Side-chain swaps in a minibinder against a DUF1579 protein

The target is a DUF1579 domain-containing protein from Alphaproteobacteria.

Target sequence: MTRQQAMARLQWMHGVWSGPASGTNPDRSRYAITQTERIGPMLGGDILVVEGRGYRDDGSTGFNAFAAISFNEDSQTYEMRAYAMGNAGTFPLTVNDHGYVWQIPAGPGYVTYTSTFDGRTFREVGVFSMQGIPPQQMFEMNLTRRGDTDWPGAGAVQP

Starting binder sequence: MHFGELSPEEQVEFFLSIVEEFIRNSFEDLERIRENGEDGSKETYERKVKEYAERLKQAVSSFVKYVKKNPEKFSFLFQ

Here is the predicted structure of the unmutated complex.
């Protein structure tokens, strides 16, 4: 698969999105926010940029992240390079016909994020897993597309 | 929300909270099994006690190993 073909499989992600998100804090209290995502191509489509922002009821933000998704032709694997809260990492991404799955280390275990798109809703569910403990859903979001991405397209600056 | 965004103190709190929930759910399941009292339920109860104890041991051992691999982050636990 070429880089262009691989990145085309993620075309559905392009746009600005918003909707409810919720999860579990470390003290087991629940939180609910309005999540937004701004997603679009850069570098002529070689990467897909994802900017996420979470809004609390009072309008403040606190769940902000940036990521770039790319495809390595040599290894035939997708990668997500993510930055949030002063931390950065590179994580494998498994793409399928209806979404993708990615996973991050989380202390003694990991969180598996499963993202799906059913033609209307961009849904992501985060599940914490570790040896001994049953899987624990700790995050969920359900987003609806609000429009096209509002940054300049992937075109080059002219000489 | 990503687990890597948690401070070491928050990571300990998170781990303790999921262990507490696991223990609570295990006791509720064991009580349900005991209350049903059907043929073979005593054997099921004893098997589940062993299973839940082993799973708890695995979880605690995994967290302890993680703390030991990151001693600088978790120095507050040893003071």
């Amino acid at each position: 698969m070429t880089r262009q073909q691989a990145m085309a499989r993620l075309q559905w992600m392009h746009g600005v999105w918003s909707g409810p998100a919720s999860g579990t804090n470390p003290d087991r209290s629940r939180y609910a926010i309005t999540q937004t995502e701004r997603i679009g191509p850069m570098l002529g489509g070689d990467i897909l940029v994802v900017e996420g922002r979470g809004y609390r009821d009072d309008g403040s933000t606190g769940f902000n992240a940036f990521a770039a998704i790319s495809f390595n032709e040599d290894s035939q694997t997708y990668e997500m390079r993510a930055y949030a809260m002063g931390n950065a990492g590179t994580f494998p991404l498994t793409v399928n016909d209806h979404g993708y799955v990615w996973q991050i280390p989380a202390g003694p275990g990991y969180v598996t994020y499963t993202s799906t798109f059913d033609g209307r809703t961009f849904r992501e569910v985060g599940v914490f897993s570790m040896q001994g403990i049953p899987p624990q859903q700790m995050f969920e979001m359900n987003l609806t597309r609000r429009g096209d991405t509002d940054w300049p397209g992937a075109g080059a600056v002219q000489p | 929300m990503h687990f890597g965004e948690l401070s070491p103190e928050e990571q300990v709190e998170f781990f303790l909270s999921i262990v507490e929930e696991f223990i609570r759910n295990s006791f509720e399941d064991l009580e349900r099994i005991r209350e049903n009292g059907e043929d073979g339920s005593k054997e099921t109860y004893e098997r589940k006690v062993k299973e839940y104890a082993e799973r708890l041991k695995q979880a605690v051992s995994s967290f302890v190993k993680y703390v030991k691999k990151n001693p600088e982050k978790f120095s507050f636990l040893f003071q």

Every structure and outcome here is a computed prediction, and none has been measured in an experiment.

1. What does R55T do to binding? R55, in the binder's second helix, rests against target G132. Result: Predicted binding weakens sharply, and the starting design stays. The binder can no longer be placed reliably on the target, so there are no new contacts to read. Threonine may be too short to reach this target loop, and it is less at home in a helix.

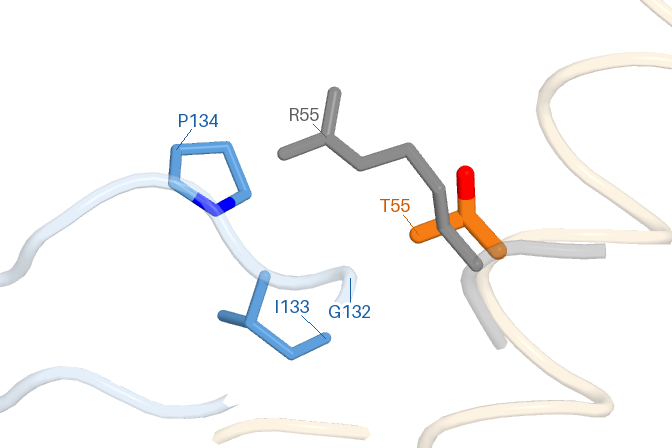
R55T beside target G132, I133 and P134, with the old side chain in gray, the new one in orange and target residues in blue. Each close-up shows one of several predicted models, with close polar atoms joined by dashes; some don't hold up in repeat predictions, and the text doesn't count them.

2. Does E5K/I18F/R55K make this a weaker binder? The binder's loop residue E5 grazes target A84, M85 and N87, I18 in its first helix meets target F128, and R55 meets target G132. Result: Yes, it is predicted to be far weaker, and the swaps are dropped. Again no trustworthy bound structure emerges. Losing R55 is a suspect shared with round 1, but the other swaps could contribute.

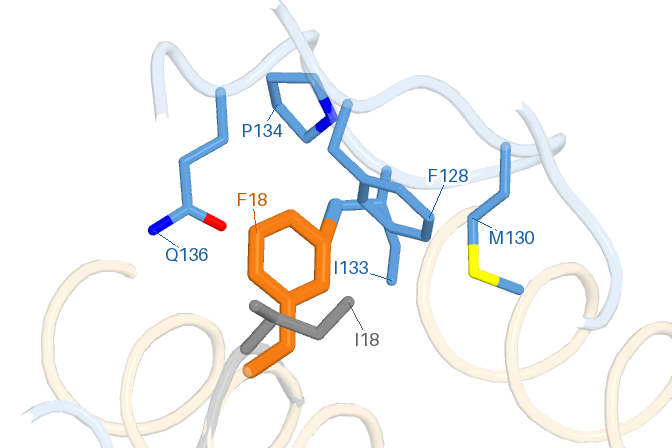
I18F among target F128, M130, I133, P134 and Q136.

3. Is S17G deleterious to binding? S17, in the binder's first helix, lies against target R28 and forms a backbone hydrogen bond with it. Result: No, it is predicted to be advantageous, and this becomes the best design so far. Glycine keeps the hydrogen bond, and binder I18 now reaches target Q136. Removing the side chain may let the helix settle more comfortably against the target.

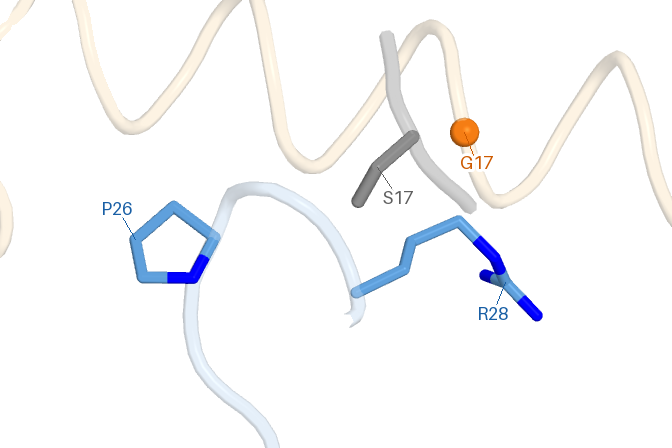
S17G next to target P26 and R28.

4. E10F: keep or toss, binding-wise? E10, in the binder's first helix, touches target P26. Result: Toss, as modelled binding worsens. Phenylalanine touches the same proline, while binder M1 picks up target A67 and binder F3 picks up target F91. These contacts do not explain the decline.

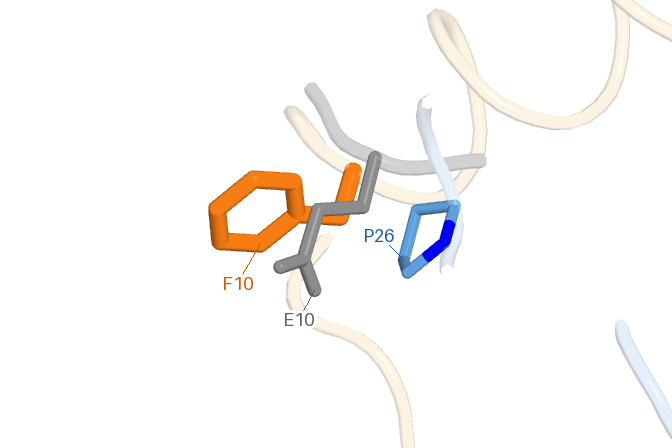
E10F beside target P26.

5. What does I18L do to binding? In the best design so far, binder I18 nestles among target F128, I133 and Q136. Result: Nothing notable. Predicted binding holds steady, and isoleucine stays. Leucine retains target F128 and Q136, though both it and binder F22 lose target I133. A nonpolar side chain of the same size apparently fills this spot about as well.

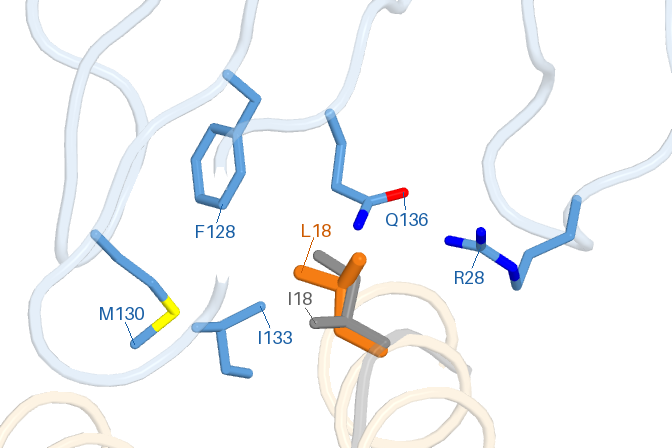
I18L among target R28, F128, M130, I133 and Q136.

6. Does E21Y weaken the binder's hold? E21, in the binder's first helix, lies along target R28 and forms a salt bridge with it. Result: Yes, the computed hold is weaker, so E21 remains. Tyrosine contacts target Q136 instead, which probably cannot repay the loss of a negative charge beside the arginine.

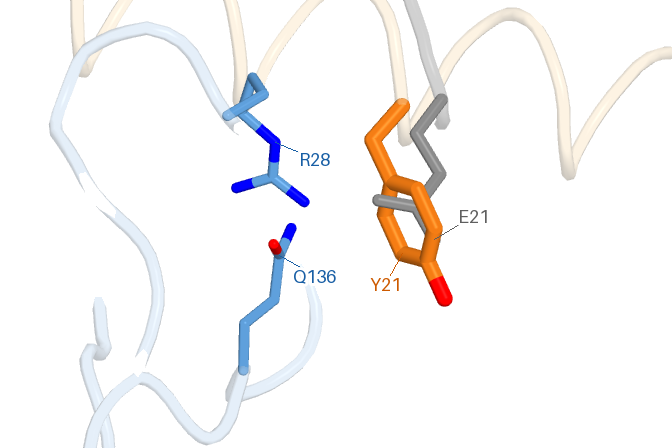
E21Y with target R28 and Q136.

7. Is F3S/E13Y/Y66W deleterious to binding? F3, in the binder's N-terminal loop, brushes target I104. E13, in its first helix, touches target P26 and the like-charged D27, and Y66, in its second, covers target G107 and P108. Result: Yes, it is predicted to be severely deleterious, and it is set aside. Serine meets target W102 and Y113, tyrosine only skims target P26, and tryptophan keeps the old partners of Y66. Binder S62 loses its hydrogen bond to target Q131. Both helices may sit less well, though no one swap can be blamed.

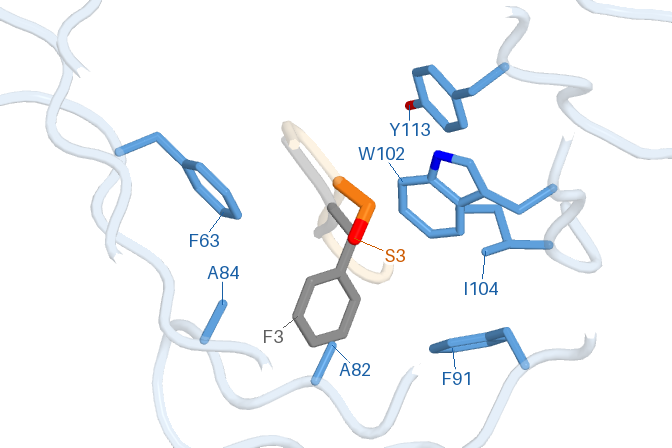
F3S with target F63, A82, A84, F91, W102, I104 and Y113.

8. G4L/F14H/A59G: keep or toss? The binder's loop residue G4 has no lasting contact, F14 in its first helix sits against target P26, F128 and M138, and A59 in its second touches target I133. Result: Toss, since binding is expected to worsen. Leucine finds target F63 and the binder's first three residues gain contacts, but histidine loses target F128 and glycine hardly reaches the target. Poorer nonpolar packing by the helices may outweigh the loop's gains.

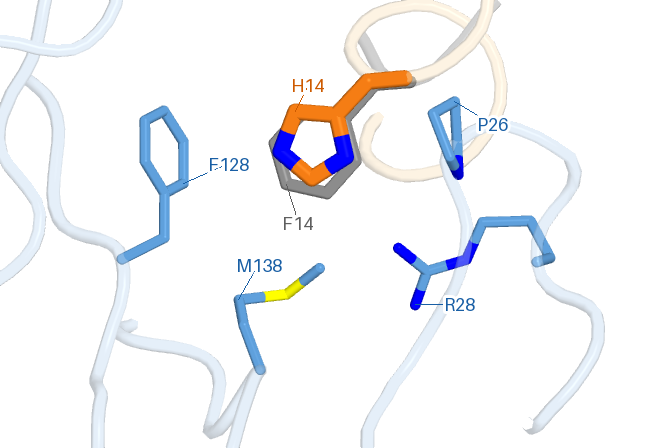
F14H among target P26, R28, F128 and M138.

9. What does E21F do to binding? Binder E21 still pairs with the positive charge of target R28. Result: It weakens predicted binding and is not kept. The ring touches target R28 and Q136 but cannot form a salt bridge, and binder R55 loses a hydrogen bond to the backbone of target G132. Together with round 6, this suggests that charge matters here beyond simple contact.

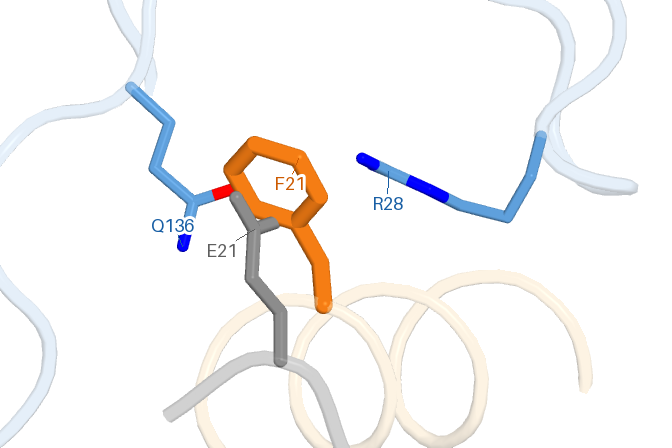
E21F with target R28 and Q136.

10. Does F63D make this a weaker binder? The binder's own F63, in its second helix, leans on target P108. Result: Yes, much weaker by prediction, so phenylalanine stays. Aspartate makes only glancing contact with target P108 and M130. Binder F15 shifts from target M130 to P108, and binder I18 leaves target Q136. A short, charged side chain probably suits this nonpolar patch poorly and unsettles the packing nearby.

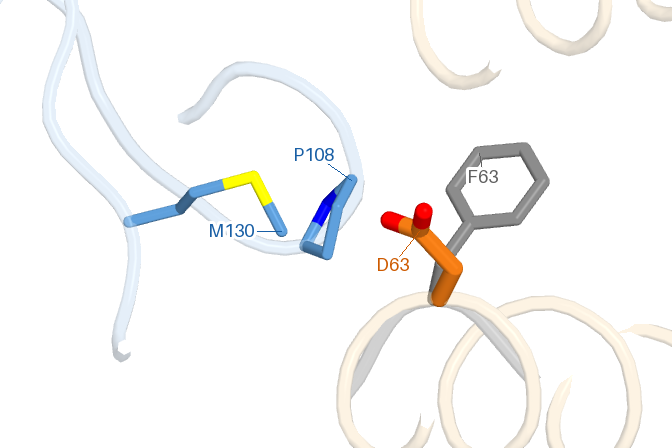
Binder swap F63D near target P108 and M130.

11. Is G4W deleterious to binding? Binder G4 has no side chain and no consistent partner on the target. Result: No, it is modelled as advantageous, and it joins S17G in the best design so far. Tryptophan spreads across target A82, Y83, A84, N87, A88 and F91, and binder E5 gains target F63. The broad ring likely covers a largely nonpolar surface that glycine leaves unused and that the leucine of round 8 does not occupy.

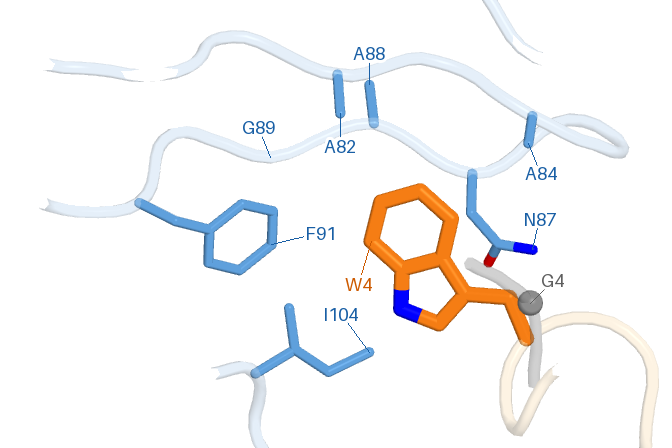
G4W with target A82, A84, N87, A88, G89, F91 and I104.

12. F3I: keep or toss, binding-wise? Binder F3 now lies over target A106 and G107. Result: Toss, because predicted binding declines. Isoleucine holds target A106 but not G107. Binder W4 gains target I104, while binder H2 leaves target F63 and binder R55 loses its hydrogen bond to target G132. A flat ring may cover this target loop better than a branched side chain can.

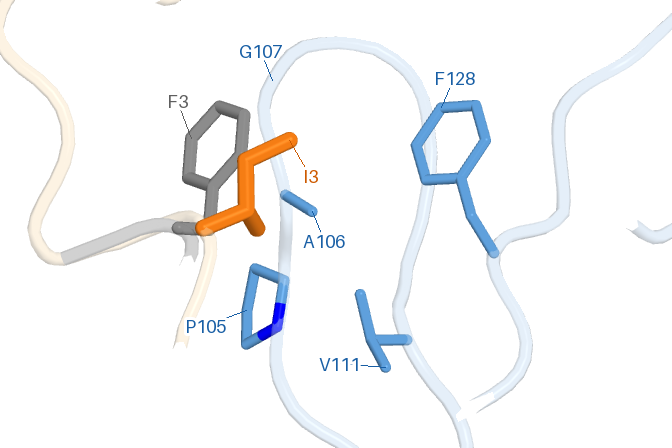
F3I beside target P105, A106, G107, V111 and F128.

13. What does F14I do to binding? Binder F14 spans target P26, F128 and M138. Result: It greatly weakens computed binding and is discarded. Isoleucine keeps target P26 and M138 but misses F128, as histidine does in round 8, and binder L6 comes off target P26. Being nonpolar seems insufficient here, and the reach of the phenyl ring toward target F128 probably counts.

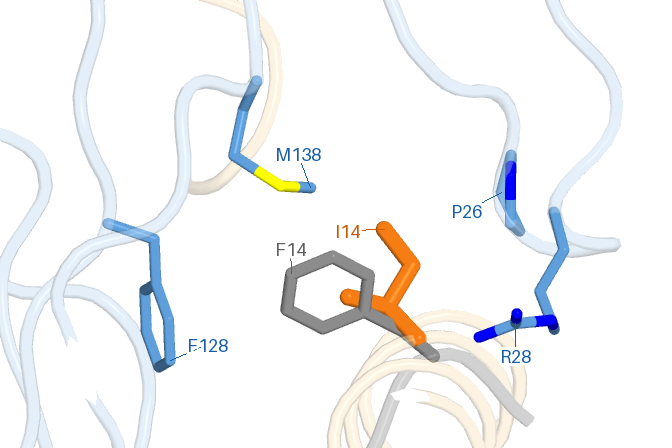
F14I among target P26, R28, F128 and M138.

14. Does H2E weaken the binder's hold? H2, in the binder's N-terminal loop, touches target F63 and hydrogen-bonds to target Y113. Result: No, predicted binding is essentially unchanged, and histidine is retained. Glutamate gives up target F63 but lies against target Y113 and preserves the hydrogen bond, which may be why either residue serves.

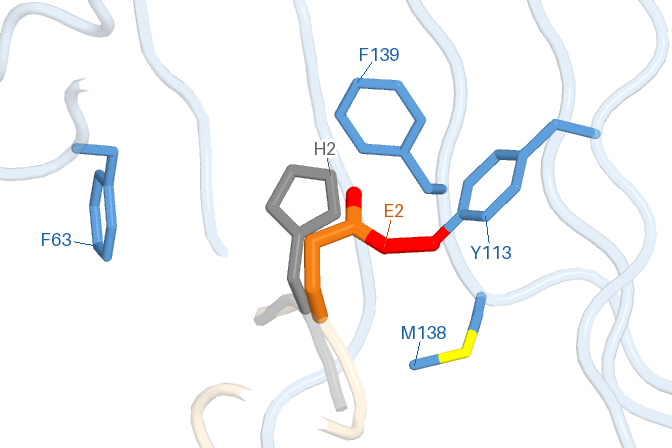
H2E with target F63, Y113, M138 and F139.

15. Is Y66F deleterious to binding? Binder Y66 rests on target G107 and P108, and the swap removes only its hydroxyl. Result: Yes, it is predicted to be deleterious, so tyrosine stays. Phenylalanine keeps the same partners, while binder I18 loses target Q136 and binder W4 gains target I104. The local contacts do not reveal why the hydroxyl helps.

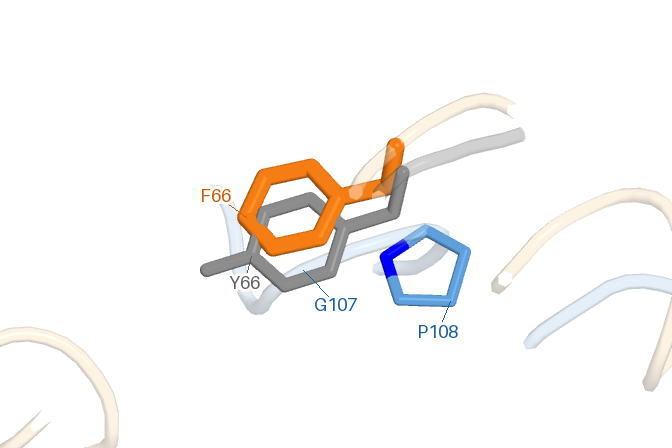
Y66F against target G107 and P108.

16. E5D/I18L/A59P: keep or toss? Binder E5 touches target F63, binder I18 meets target F128, I133 and Q136, and binder A59 sits on target I133. Result: Toss, as modelled binding worsens. All three keep their partners, with aspartate adding target M85 and proline adding target M130 and G132. However, binder F22 leaves target I133 and P134, and binder R55 loses its hydrogen bond to target G132. I18L alone is neutral in round 5, so a helix distorted by proline is a plausible cause, though E5D is not ruled out.

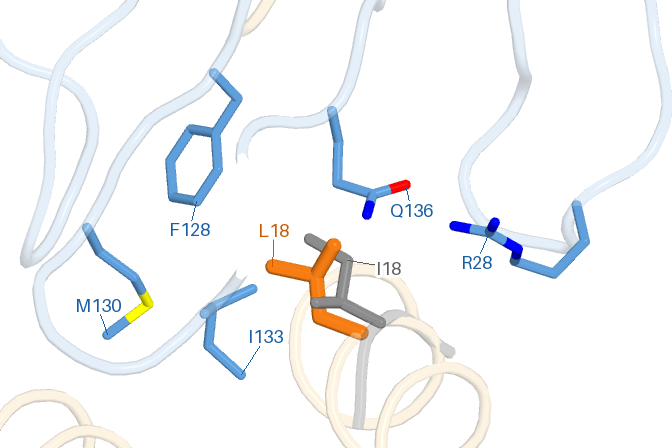
I18L with target R28, F128, M130, I133 and Q136.

17. What does F3Q/E13N/Q58N do to binding? Binder F3 covers target A106 and G107, binder E13 touches target P26 and D27, and Q58, in the binder's second helix, meets target Q131. Result: Predicted binding falls steeply, and none of the swaps is kept. Glutamine moves to target F63, N13 only grazes target P26, and N58 keeps target Q131. Binder M1 and R55 lose their hydrogen bonds to target Y31 and G132, respectively. As in round 7, replacing binder F3 and E13 may be costly, but their shares cannot be separated.

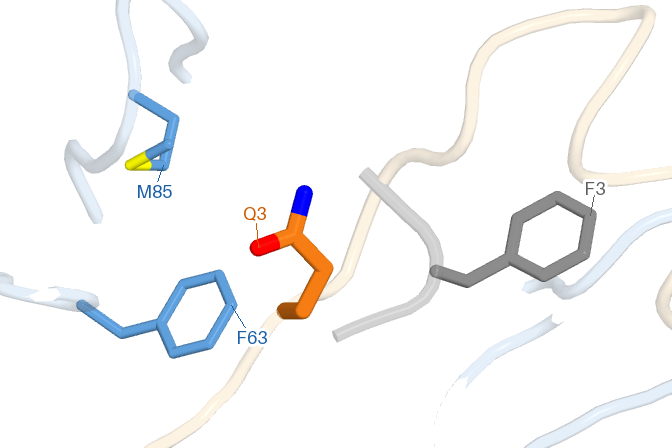
F3Q near target F63 and M85, with the old binder laid onto the new pose.

18. Does L6W/V19S/D39P make this a weaker binder? L6, in the binder's N-terminal loop, touches target P26, while V19 in its first helix and D39 in the loop between its helices have no regular target contact. Result: No, it is predicted to be a stronger one, and all three swaps are kept. Tryptophan reaches target N25, P26 and M138, serine just brushes target I133, and proline stays off the interface. Binder H2, W4 and F14 gain target F139, I104 and R28, respectively. The wider ring may help, as may a stiffer loop, but no round tests these swaps singly.

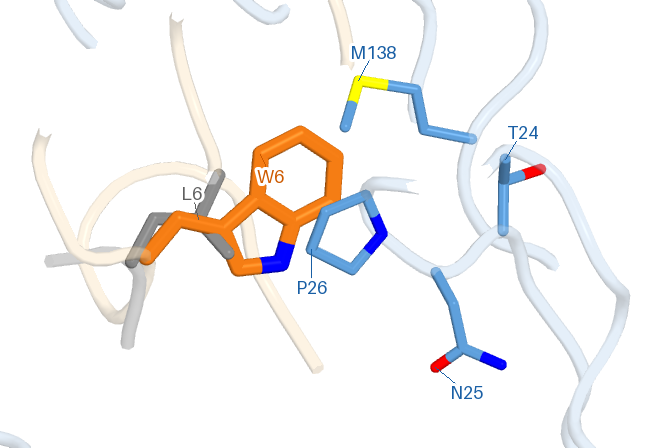
L6W beside target T24, N25, P26 and M138.

The best design overall comes from round 18 and carries G4W/L6W/S17G/V19S/D39P. It is predicted to bind far better than the starting design, and its interface is modelled with confidence.

Final binder sequence: MHFWEWSPEEQVEFFLGISEEFIRNSFEDLERIRENGEPGSKETYERKVKEYAERLKQAVSSFVKYVKKNPEKFSFLFQ

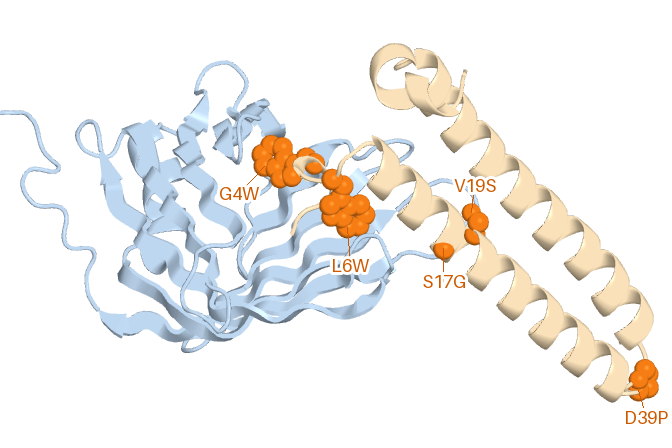
The whole final complex, with the target in pale blue, the binder in pale orange and the side chains that differ from the start as orange spheres.

What does this target want from a binder? The predictions favor aromatic rings on its nonpolar patches. In the binder's N-terminal loop, that means F3 over target A106 and G107, and W4 against target A84, N87, F91 and I104. W6 beside target P26 and M138 also fits, though its support comes only from a combined swap. In the binder's helices, they favor F14 reaching target F128, and F63 and Y66 around target P108.

Near target R28, the predictions favor glycine at binder position 17 and a salt-bridging glutamate at 21. They also favor arginine at binder position 55, beside target G132. There is some freedom at binder position 18, which accepts isoleucine or leucine, and at position 2, where histidine or glutamate can hydrogen-bond to target Y113.

The predictions disfavor trading the binder's rings at 3 or 14 for isoleucine, putting aspartate at 63 or threonine at 55, and removing the hydroxyl at 66. Nor do they reward rings everywhere: replacing the binder's glutamate at 10 or 21 with an aromatic residue lowers expected binding, even though the ring still touches the target.